The target is a WYL domain-containing protein from Pirellula sp. SH-Sr6A, possibly a single domain of the full protein.

Target sequence: MELNGGKGRAMNAKEMVAINRAMQNPDDLVVQLQYIDKAGIITERVISPIRWLGGQSLLALCLCRETPRRFELARCSQIRLVRADDVLMPVPIRTIESATSLEPCLT

The binder is an antibody Fv, with the starting sequence: VH: EVQLVQSGAEVKKPGESLKISCKGSGYSSDDYRIGWVRQMPGKGLEWMGIIDAGHSIIRYSPSFQGQVTISADKSISTAYLQWSSLKASDTAMYYCARNDINIEVLDFWGQGTLVTVSS VL: DIQMTQSPSSLSASVGDRVTITCRASQSVSLDLNWYQQKPGKAPKLLIYAAFLLFSGVPSRFSGSGSGTDFTLTISSLQPEDFATYYCQQDKSDNPTFGQGTKVEVK

The predicted pose of the binder on its target:
């Protein structure tokens, strides 16, 4: 299973560009991704990147709680840039492997 | 507002069983975990374990594995900590605390349950 | 398991003092380090998470720094309500251990 960046590496160039664009345009662009938390649960997140924390972490606002947290890049996958206007607030944290999970960012 | 309300203080004898509770309110139960922390008299904080009832995950500190049972009833937003046979060394304050799935940190704490075990 | 060692075990200070408490991990915890405050007879309260992020409602005189194995909690100008015991906690591992505590007492 490859969870982001494969082989425990930093993310690829396309993913870095997407994050940097959202960071530079926080009113217009956000990032949607899947995140493996410390308990091993995979959730879908919509985040507003704030700054890089070295080569392995990202400080970002998770829009579900509007609370900053550190995202370990090795735990991130399915990174895509999304228009802020396309995100329905408030954004729930959605468990990927749950039948009750919704896709809040697509409406 | 977020509240974690724990069951009242207990005075017990060695060998007795005990189950204490922690009821959460003011937030969605599906988005949180409940951790348990022990504080022996005059001592520091000790992480005991955590339960994510929504994802059927229970994890124990190695120091407490096999010594206590952590459980939950999602339908009433309540977590439990229990002993099958108390020891005098179990005398302590026991806290529950919420672990928000977002930031993964113990952010709001219950008032504590004092358990006294004496002969 | 990761052991957390705080220094000093206690200190005496006056209102207005700058107070510095350190926490050392037996192995790297990256930025997965939290600080809690506990007053006698009360539950702990979260102050700082991810080494440097201030929890909601915590006064700005509190700050955290460090990464890896060495971390610092700083109170820039001690207030009467800050006399308490402070605990660090790593949450890098699946056994999130606490430091032994640092008691800040009135001089």
């Amino acid at each position: 299973m490859e969870l982001n960046g494969g082989k425990g590496r930093a993310m690829n160039a396309k993913e870095m560009v997407a994050i940097n664009r959202a960071m530079q345009n926080p009113d217009d662009l956000v990032v949607q991704l899947q995140y493996i938390d410390k308990a091993g649960i995979i959730t879908e997140r919509v985040i507003s990147p704030i700054r890089w924390l070295g080569g392995q972490s990202l400080l970002a606002l998770c829009l579900c709680r509007e609370t900053p947290r550190r995202f370990e890049l090795a735990r991130c996958s399915q990174i895509r840039l999304v228009r802020a206007d396309d995100v329905l607030m408030p954004v729930p944290i959605r468990t990927i492997e749950s039948a009750t999970s919704l896709e809040p960012c697509l409406t | 507002e977020v509240q974690l309300v724990q069951s009242g203080a207990e005075v017990k004898k060695p060998g007795e069983s005990l189950k204490i509770s922690c009821k959460g309110s003011g937030y969605s139960s599906d988005d949180y975990r409940i951790g348990w922390v022990r504080q022996m008299p005059g001592k520091g904080l000790e992480w005991m374990g955590i339960i994510d009832a929504g994802h059927s995950i229970i994890r124990y500190s190695p120091s407490f594995q096999g010594q206590v049972t952590i459980s939950a009833d999602k339908s009433i937003s309540t977590a439990y900590l229990q002993w099958s046979s108390l020891k005098a060394s179990d005398t302590a304050m026991y806290y529950c605390a919420r672990n928000d799935i977002n930031i993964e940190v113990l952010d709001f704490w219950g008032q504590g349950t004092l358990v006294t075990v004496s002969s | 398991d990761i052991q957390m060692t705080q220094s000093p075990s206690s200190l005496s200070a006056s209102v207005g003092d700058r107070v510095t408490i350190t926490c050392r991990a037996s192995q790297s915890v990256s930025l997965d380090l939290n600080w809690y405050q506990q007053k006698p007879g009360k539950a702990p309260k979260l102050l700082i998470y991810a080494a440097f992020l201030l929890f909601s409602g915590v006064p700005s005189r509190f700050s955290g720094s460090g990464s890896g194995t060495d971390f610092t909690l700083t109170i820039s100008s001690l207030q009467p309500e800050d006399f308490a015991t402070y605990y660090c906690q790593q949450d890098k591992s699946d056994n999130p251990t606490f430091g032994q505590g640092t008691k800040v007492e009135v001089k």

The site spans several strands and their adjoining loops. It combines basic residues (Lys38, Arg45, Arg65, Arg69, Arg70), the acids Asp37 and Glu72, and nonpolar residues such as Ala39, Ile41, Leu53, Leu59, Pro68 and Ile93. Binder residues are marked VH or VL, and unmarked numbered residues belong to the target. Numbering runs sequentially along each chain and follows no antibody scheme.

All structures and effects on binding are computed rather than measured, and each ranking reflects how a structure prediction model judges the interface. Every candidate is built from, and compared with, the best design so far, called the working design.

## Candidate 1

VH p.Asp31Leu + VL p.Phe52Val + VL p.Asp91Glu ranks far lower than the starting design, and no reliable binding geometry emerges. Originally, VH Asp31 in CDR-H1 forms a salt bridge with Arg65, VL Phe52 in CDR-L2 lies against Arg51, Leu53 and Leu59, and VL Asp91 in CDR-L3 pairs with Lys38. Leucine removes a charge, valine offers less surface and glutamate lengthens an acid's reach, so any of them could be responsible.

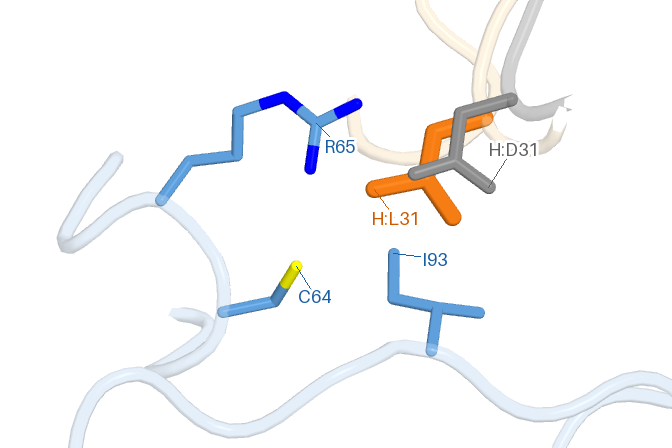
VH p.Asp31Leu near target Cys64, Arg65 and Ile93, with the old side chain gray, the new one orange and target residues blue. Each close-up shows one of several predicted models, with close polar atoms joined by dashes; the description keeps to bonds found in a majority of the models.

## Candidate 2

VH p.Arg33Lys + VH p.Asn102Ile + VL p.Leu53Ile also ranks far lower, with the complex too uncertain to assign contacts. In the working design, VH Arg33 (CDR-H1) pairs with Asp37, and VL Leu53 (CDR-L2) rests on Leu59 and Pro68. VH Asn102 (CDR-H3) lies against Cys62, Cys64 and Arg65, makes backbone hydrogen bonds with Arg45 and Arg69, and also bonds to Arg45 through its side chain. Isoleucine cannot supply that side-chain bond, a plausible part of the cost.

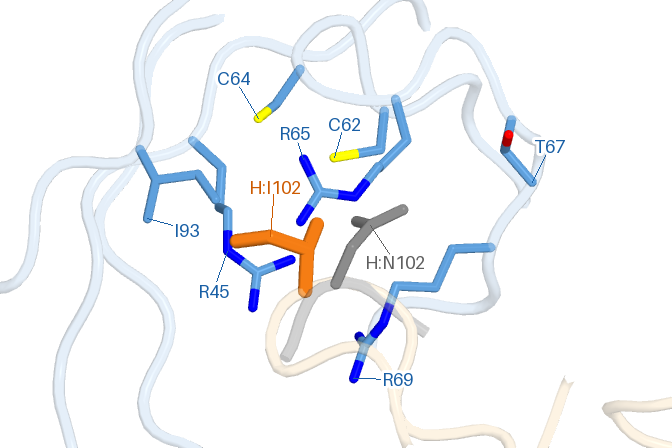
VH p.Asn102Ile among target Arg45, Cys62, Arg65 and Arg69.

## Candidate 3

With VH p.Asn102Pro + VL p.Tyr49Asp, the design ranks much lower and its placement is unresolved. Proline has no backbone NH and restricts the loop, which may disrupt the bonding of VH Asn102. Aspartate is probably too short to reproduce the hydrogen bond from the framework residue VL Tyr49 to the Pro68 backbone.

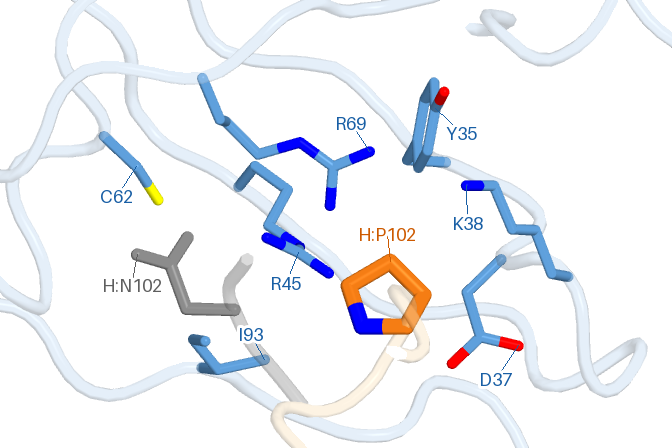
VH p.Asn102Pro, laid onto the earlier design's pose, near target Arg45, Cys62 and Arg69.

## Candidate 4

VH p.Arg33Phe + VH p.Asn102Leu + VL p.Leu31Pro ranks far lower, again without a dependable model. Nonpolar side chains replace the polar partners of Asp37 and Arg45. Proline may also reshape CDR-L1, where VL Leu31 touches Leu53 and Arg70.

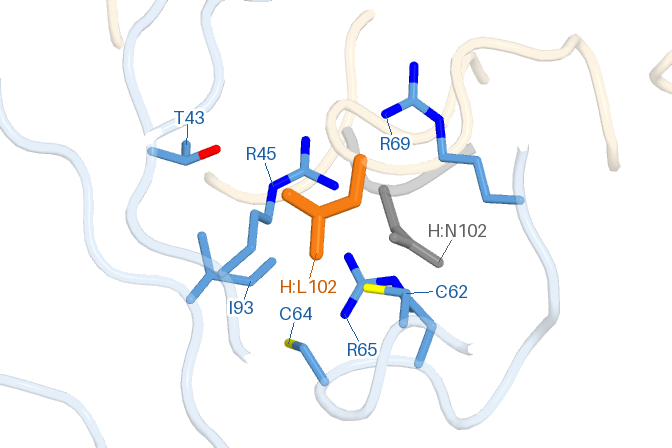
VH p.Asn102Leu beside target Arg45, Cys62, Arg65 and Ile93.

## Candidate 5

VH p.Ile101Thr + VL p.Leu31Gln ranks about level with the working design, which is retained. In CDR-H3, threonine keeps the backbone hydrogen bond to Arg45 but gives up isoleucine's contact with Ile93. VL Gln31 still touches Arg70 but no longer Leu53. Packing on Cys64 and Arg65 also thins, while VL Lys92 gains a salt bridge with Glu72 that may offset these losses.

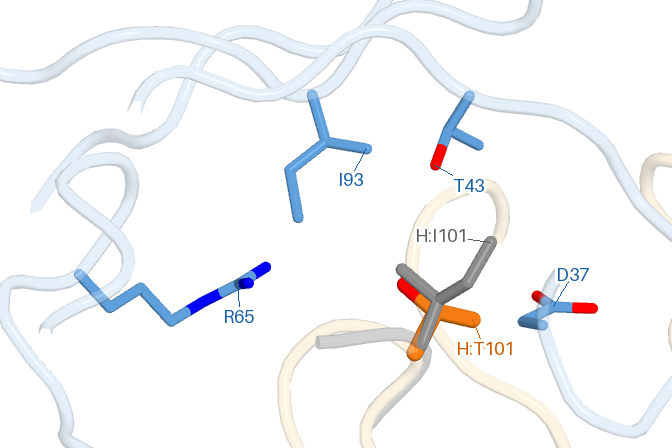
VH p.Ile101Thr near target Thr43, Arg65 and Ile93.

## Candidate 6

VH p.Asn102Asp + VL p.Leu31Tyr ranks higher and becomes the working design. Aspartate is close to asparagine in size but carries a negative charge, and it forms a salt bridge with Arg45. It keeps the backbone bond with Arg69 and lies against Cys62, Arg65 and Ile93. VL Tyr31 covers Leu53 and Arg70, as leucine did, and VL Lys92 pairs with Glu72. An acid among arginines is an appealing explanation, although neither mutation is tested alone.

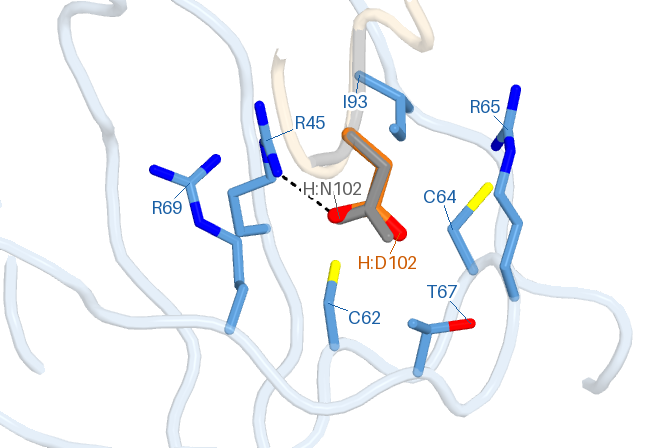
VH p.Asn102Asp among target Arg45, Cys62, Arg65, Arg69 and Ile93.

## Candidate 7

VH p.Asp102Arg + VL p.Asp32Tyr + VL p.Asp91Trp ranks far lower, and the model finds no convincing arrangement. The mutations remove the acid facing Arg45, the CDR-L1 acid that pairs with Lys38 and Arg70, and the CDR-L3 acid that also holds Lys38. Bulkier side chains, one of them positive, probably suit this basic surface poorly.

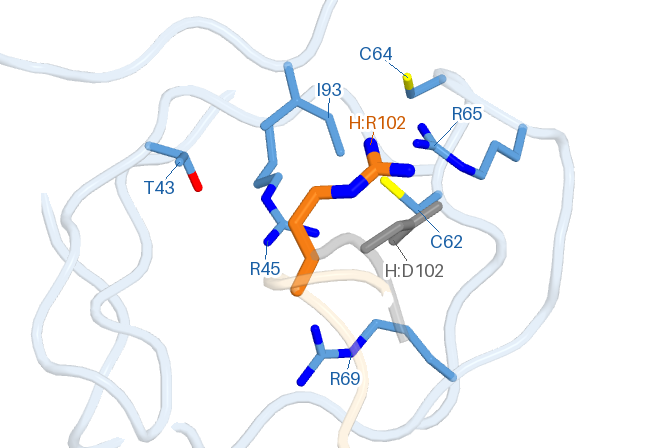
VH p.Asp102Arg, laid onto the earlier design's pose, near target Arg45, Arg65 and Arg69.

## Candidate 8

For VH p.Arg59Phe + VH p.Asp102Val + VL p.Phe52Asn, the rank is much lower and the docking uncertain. Phenylalanine cannot make the hydrogen bond that VH Arg59 (CDR-H2) offers the Ala39 backbone, and valine cannot pair with Arg45. Asparagine puts a small polar group where the VL Phe52 ring covered Leu53 and Leu59.

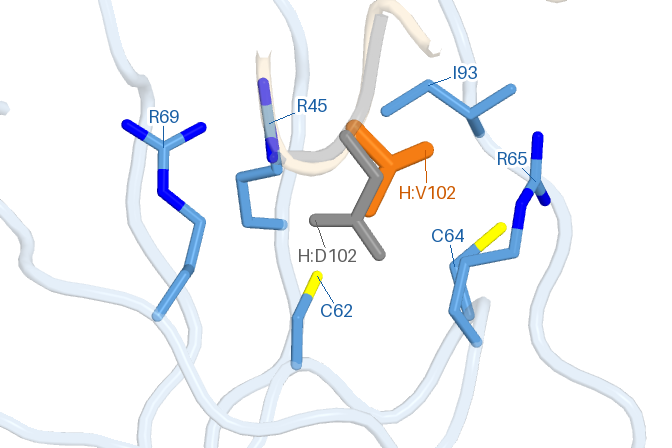
VH p.Asp102Val near target Arg45, Cys62 and Arg69.

## Candidate 9

VL p.Tyr31Leu + VL p.Lys92Asp ranks lower. The restored leucine touches Leu53 and Arg70, just as tyrosine does. In CDR-L3, however, the salt bridge from VL Lys92 to Glu72 gives way to neighboring negative charges. Elsewhere, VH Asp102 gains a hydrogen bond to Thr67 and VH Asp31 stops packing on Arg65. Repulsion is the likelier cause of the drop, though losing the aromatic ring may contribute.

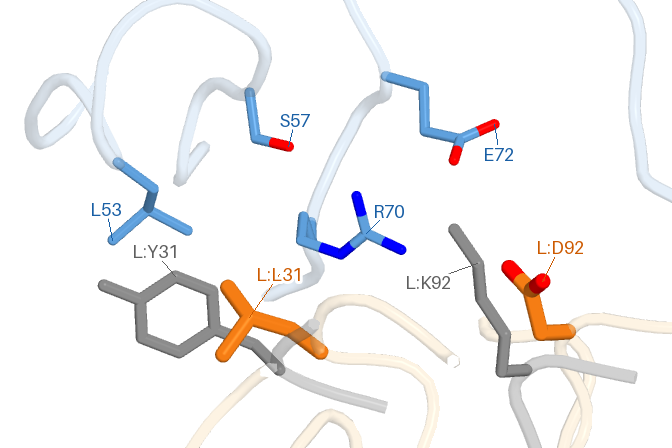
VL p.Tyr31Leu + VL p.Lys92Asp with target Leu53, Ser57, Arg70 and Glu72.

## Candidate 10

VH p.Tyr32Gln + VH p.Arg33Leu + VL p.Leu53Ile ranks far lower. VH Tyr32 in CDR-H1 only grazes Arg65, and glutamine makes no lasting contact. VH Leu33 trades the Asp37 salt bridge for packing on Ile41, while VL Ile53 keeps Pro68 but moves from Leu59 to Arg69. VH Asp31 also loses Arg65, and VH His55 its hydrogen bond to Thr95. The new packing appears to be poor compensation for the lost polar interactions.

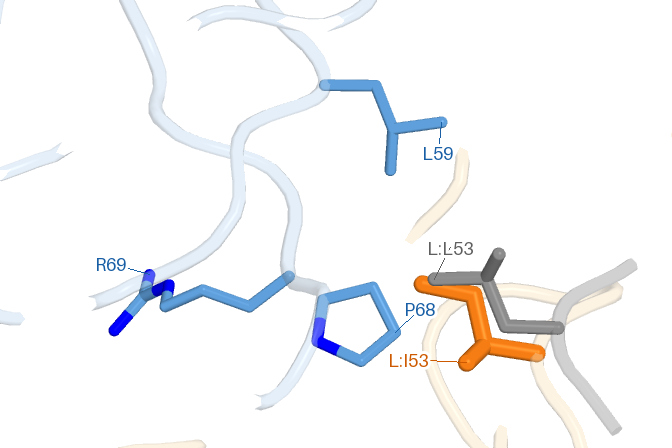
VL p.Leu53Ile beside target Leu59, Pro68 and Arg69.

## Candidate 11

The combination VH p.Tyr32Leu + VH p.Ile101Pro + VH p.Asp102Asn ranks lower. VH Leu32 has no steady partner, while proline preserves the backbone bond to Arg45. Asparagine reduces the Arg45 salt bridge to a neutral hydrogen bond and loses Ile93. This fits a preference for charge at VH 102, but the accompanying mutations prevent a clean test.

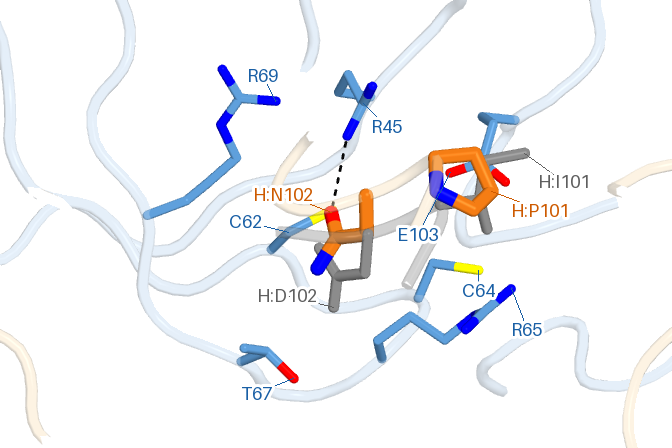
VH p.Ile101Pro + VH p.Asp102Asn near target Arg45, Cys62, Arg65 and Arg69.

## Candidate 12

VH p.Tyr32Thr + VH p.Asp102Gln + VL p.Asp32Ile ranks much lower. VH Thr32 loses the faint Arg65 contact. VH Gln102 hydrogen-bonds to Arg45 and packs widely, against Cys62, Cys64, Arg65 and Ile93, but carries no charge. VL Ile32 merely touches Arg70, where aspartate paired with both Arg70 and Lys38. The result suggests that packing does not substitute for ion pairing here.

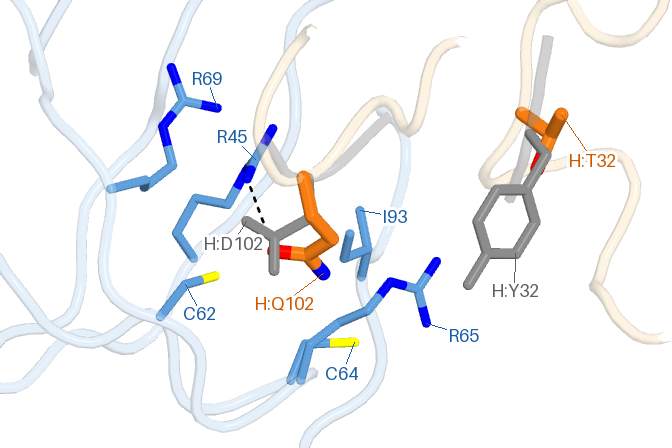
VH p.Tyr32Thr + VH p.Asp102Gln with target Arg45, Cys62, Arg65 and Ile93.

## Candidate 13

VH p.Asp100Gly + VH p.Asp102Thr ranks lower. Glycine removes a CDR-H3 salt bridge with Arg65. Threonine makes backbone bonds with Arg45 and Arg69 and touches Cys62, but loses the Arg45 salt bridge and the packing on Arg65 and Ile93. VH Asp31 lets go of Arg65 too, so the loss of acidic partners probably explains the decline.

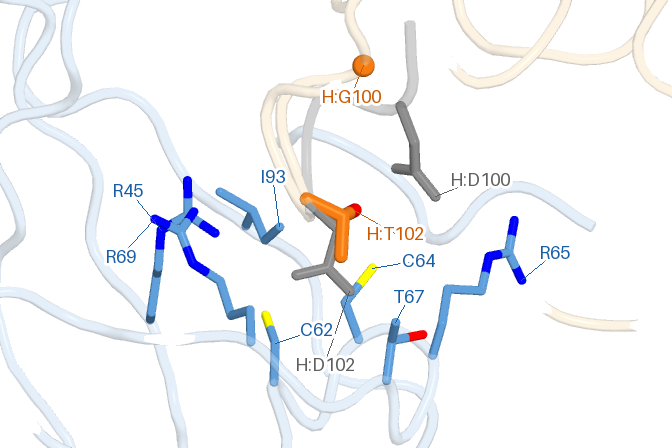
VH p.Asp100Gly + VH p.Asp102Thr near target Arg45, Cys62, Arg65 and Arg69.

## Candidate 14

VH p.Tyr32Thr + VL p.Asp32Glu + VL p.Leu53Phe ranks far lower. VL Glu32 keeps the salt bridges with Lys38 and Arg70, and VL Phe53 keeps Leu59 and Pro68 while adding Arg69. Only the marginal contact of VH Tyr32 with Arg65 disappears, so the contacts do not explain the drop. Every candidate that replaces this tyrosine has ranked lower, which hints at a role in supporting the loops, but it never changes alone.

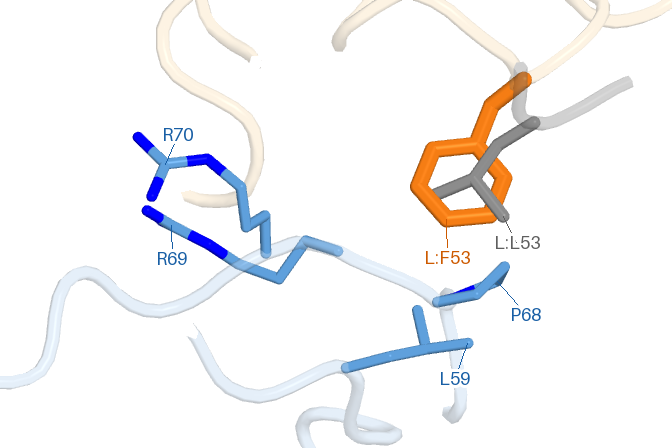
VL p.Leu53Phe beside target Leu59, Pro68, Arg69 and Arg70.

## Candidate 15

VH p.Asp52Tyr + VH p.Ile57Leu + VH p.Ile101Phe ranks higher and is carried forward as the working design. In CDR-H2, tyrosine replaces an aspartate that had no steady partner and packs against Ala39, while VH Leu57 meets Ala39 where isoleucine met Ile41. VH Phe101 keeps the Arg45 backbone bond and reaches Ile93, which isoleucine no longer touched.

VH Asp102 gains a salt bridge with Arg65 as VH Asp31 loses its own. The VH His55 bond to Thr95 also goes, and VH Arg98 comes close to the like-charged Arg65. Better coverage of nonpolar surface plausibly outweighs these costs, though the credit cannot be divided among the mutations.

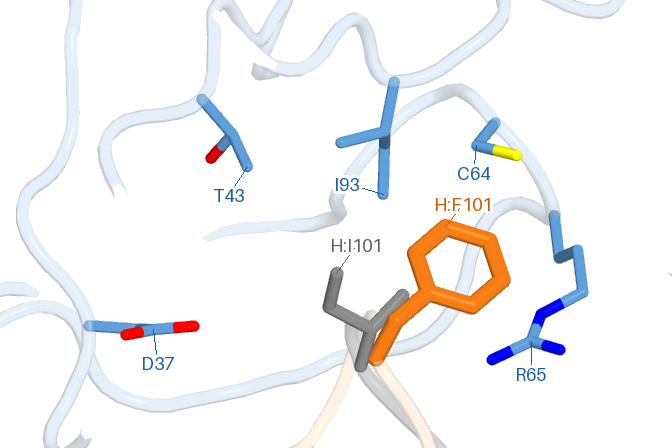
VH p.Ile101Phe near target Thr43, Arg65 and Ile93.

## Candidate 16

VH p.Tyr52Phe + VH p.Arg59Tyr ranks lower, and the working design stands. VH Phe52 keeps Ala39 and adds Ile41, while VH Leu57 shifts from Ala39 to Ile41. VH Tyr59 touches Ala39 and bonds to its backbone, replacing the arginine's bond to the Lys38 backbone. Losing that bond, the positive charge or the VH Tyr52 hydroxyl may matter, but the contacts give no clear answer.

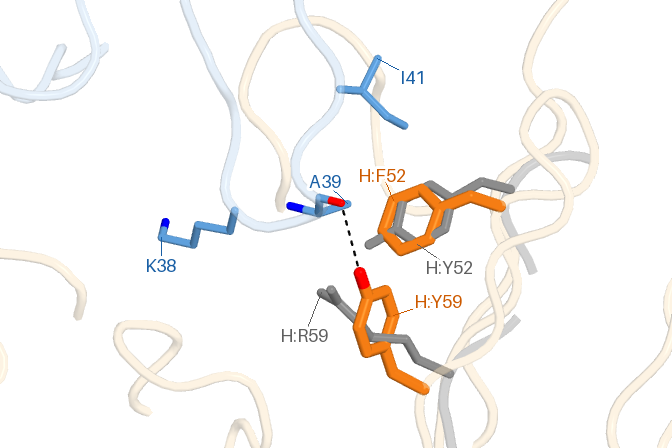
VH p.Tyr52Phe + VH p.Arg59Tyr with target Lys38, Ala39 and Ile41.

## The resulting design

Candidate 15 is the best overall, ranking far higher than the start and with a confidently predicted interface. It carries VH p.Asp52Tyr + VH p.Ile57Leu + VH p.Ile101Phe + VH p.Asn102Asp + VL p.Leu31Tyr.

Final sequence: VH: EVQLVQSGAEVKKPGESLKISCKGSGYSSDDYRIGWVRQMPGKGLEWMGIIYAGHSLIRYSPSFQGQVTISADKSISTAYLQWSSLKASDTAMYYCARNDFDIEVLDFWGQGTLVTVSS VL: DIQMTQSPSSLSASVGDRVTITCRASQSVSYDLNWYQQKPGKAPKLLIYAAFLLFSGVPSRFSGSGSGTDFTLTISSLQPEDFATYYCQQDKSDNPTFGQGTKVEVK

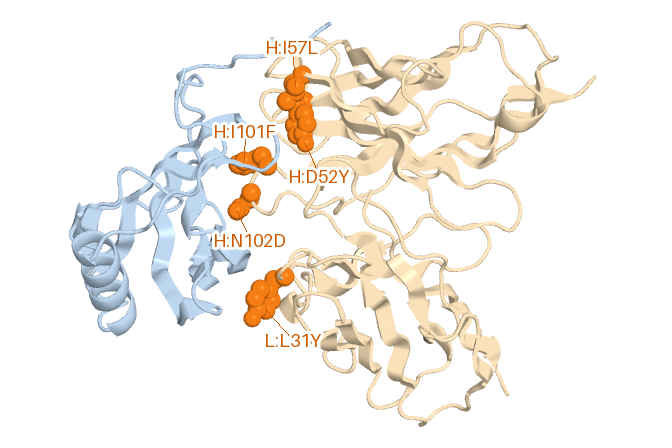
The whole final complex, with the target pale blue, the binder pale orange and side chains that differ from the start as orange spheres.

## What the target wants from a binder

The predictions favor short acids facing the target's basic residues. Aspartate at VH 102 pairs with Arg45 and Arg65, supported by VH Asp100 at Arg65 and VH Glu104 at Arg69, while VL Asp32 and VL Asp91 hold Lys38 and, through the former, Arg70. The target's acids take basic partners: VH Arg33 for Asp37 and VL Lys92 for Glu72. Backbone hydrogen bonds come from VH Arg59 to Lys38 and from VL Tyr49 to Pro68.

Around these polar contacts, the models favor aromatic or leucine side chains. VH Tyr52 and VH Leu57 cover Ala39, VH Phe101 meets Ile93, and VL Tyr31, VL Phe52 and VL Leu53 spread over the patch formed by Leu53, Leu59 and Pro68.

The rankings argue against nonpolar or positive residues at VH 102, an acid at VL 92, trading salt bridges for packing, and replacing VH Tyr32 merely because it makes little contact. Since every candidate combines mutations, these preferences are inferred from groups of changes and remain predictions for each position.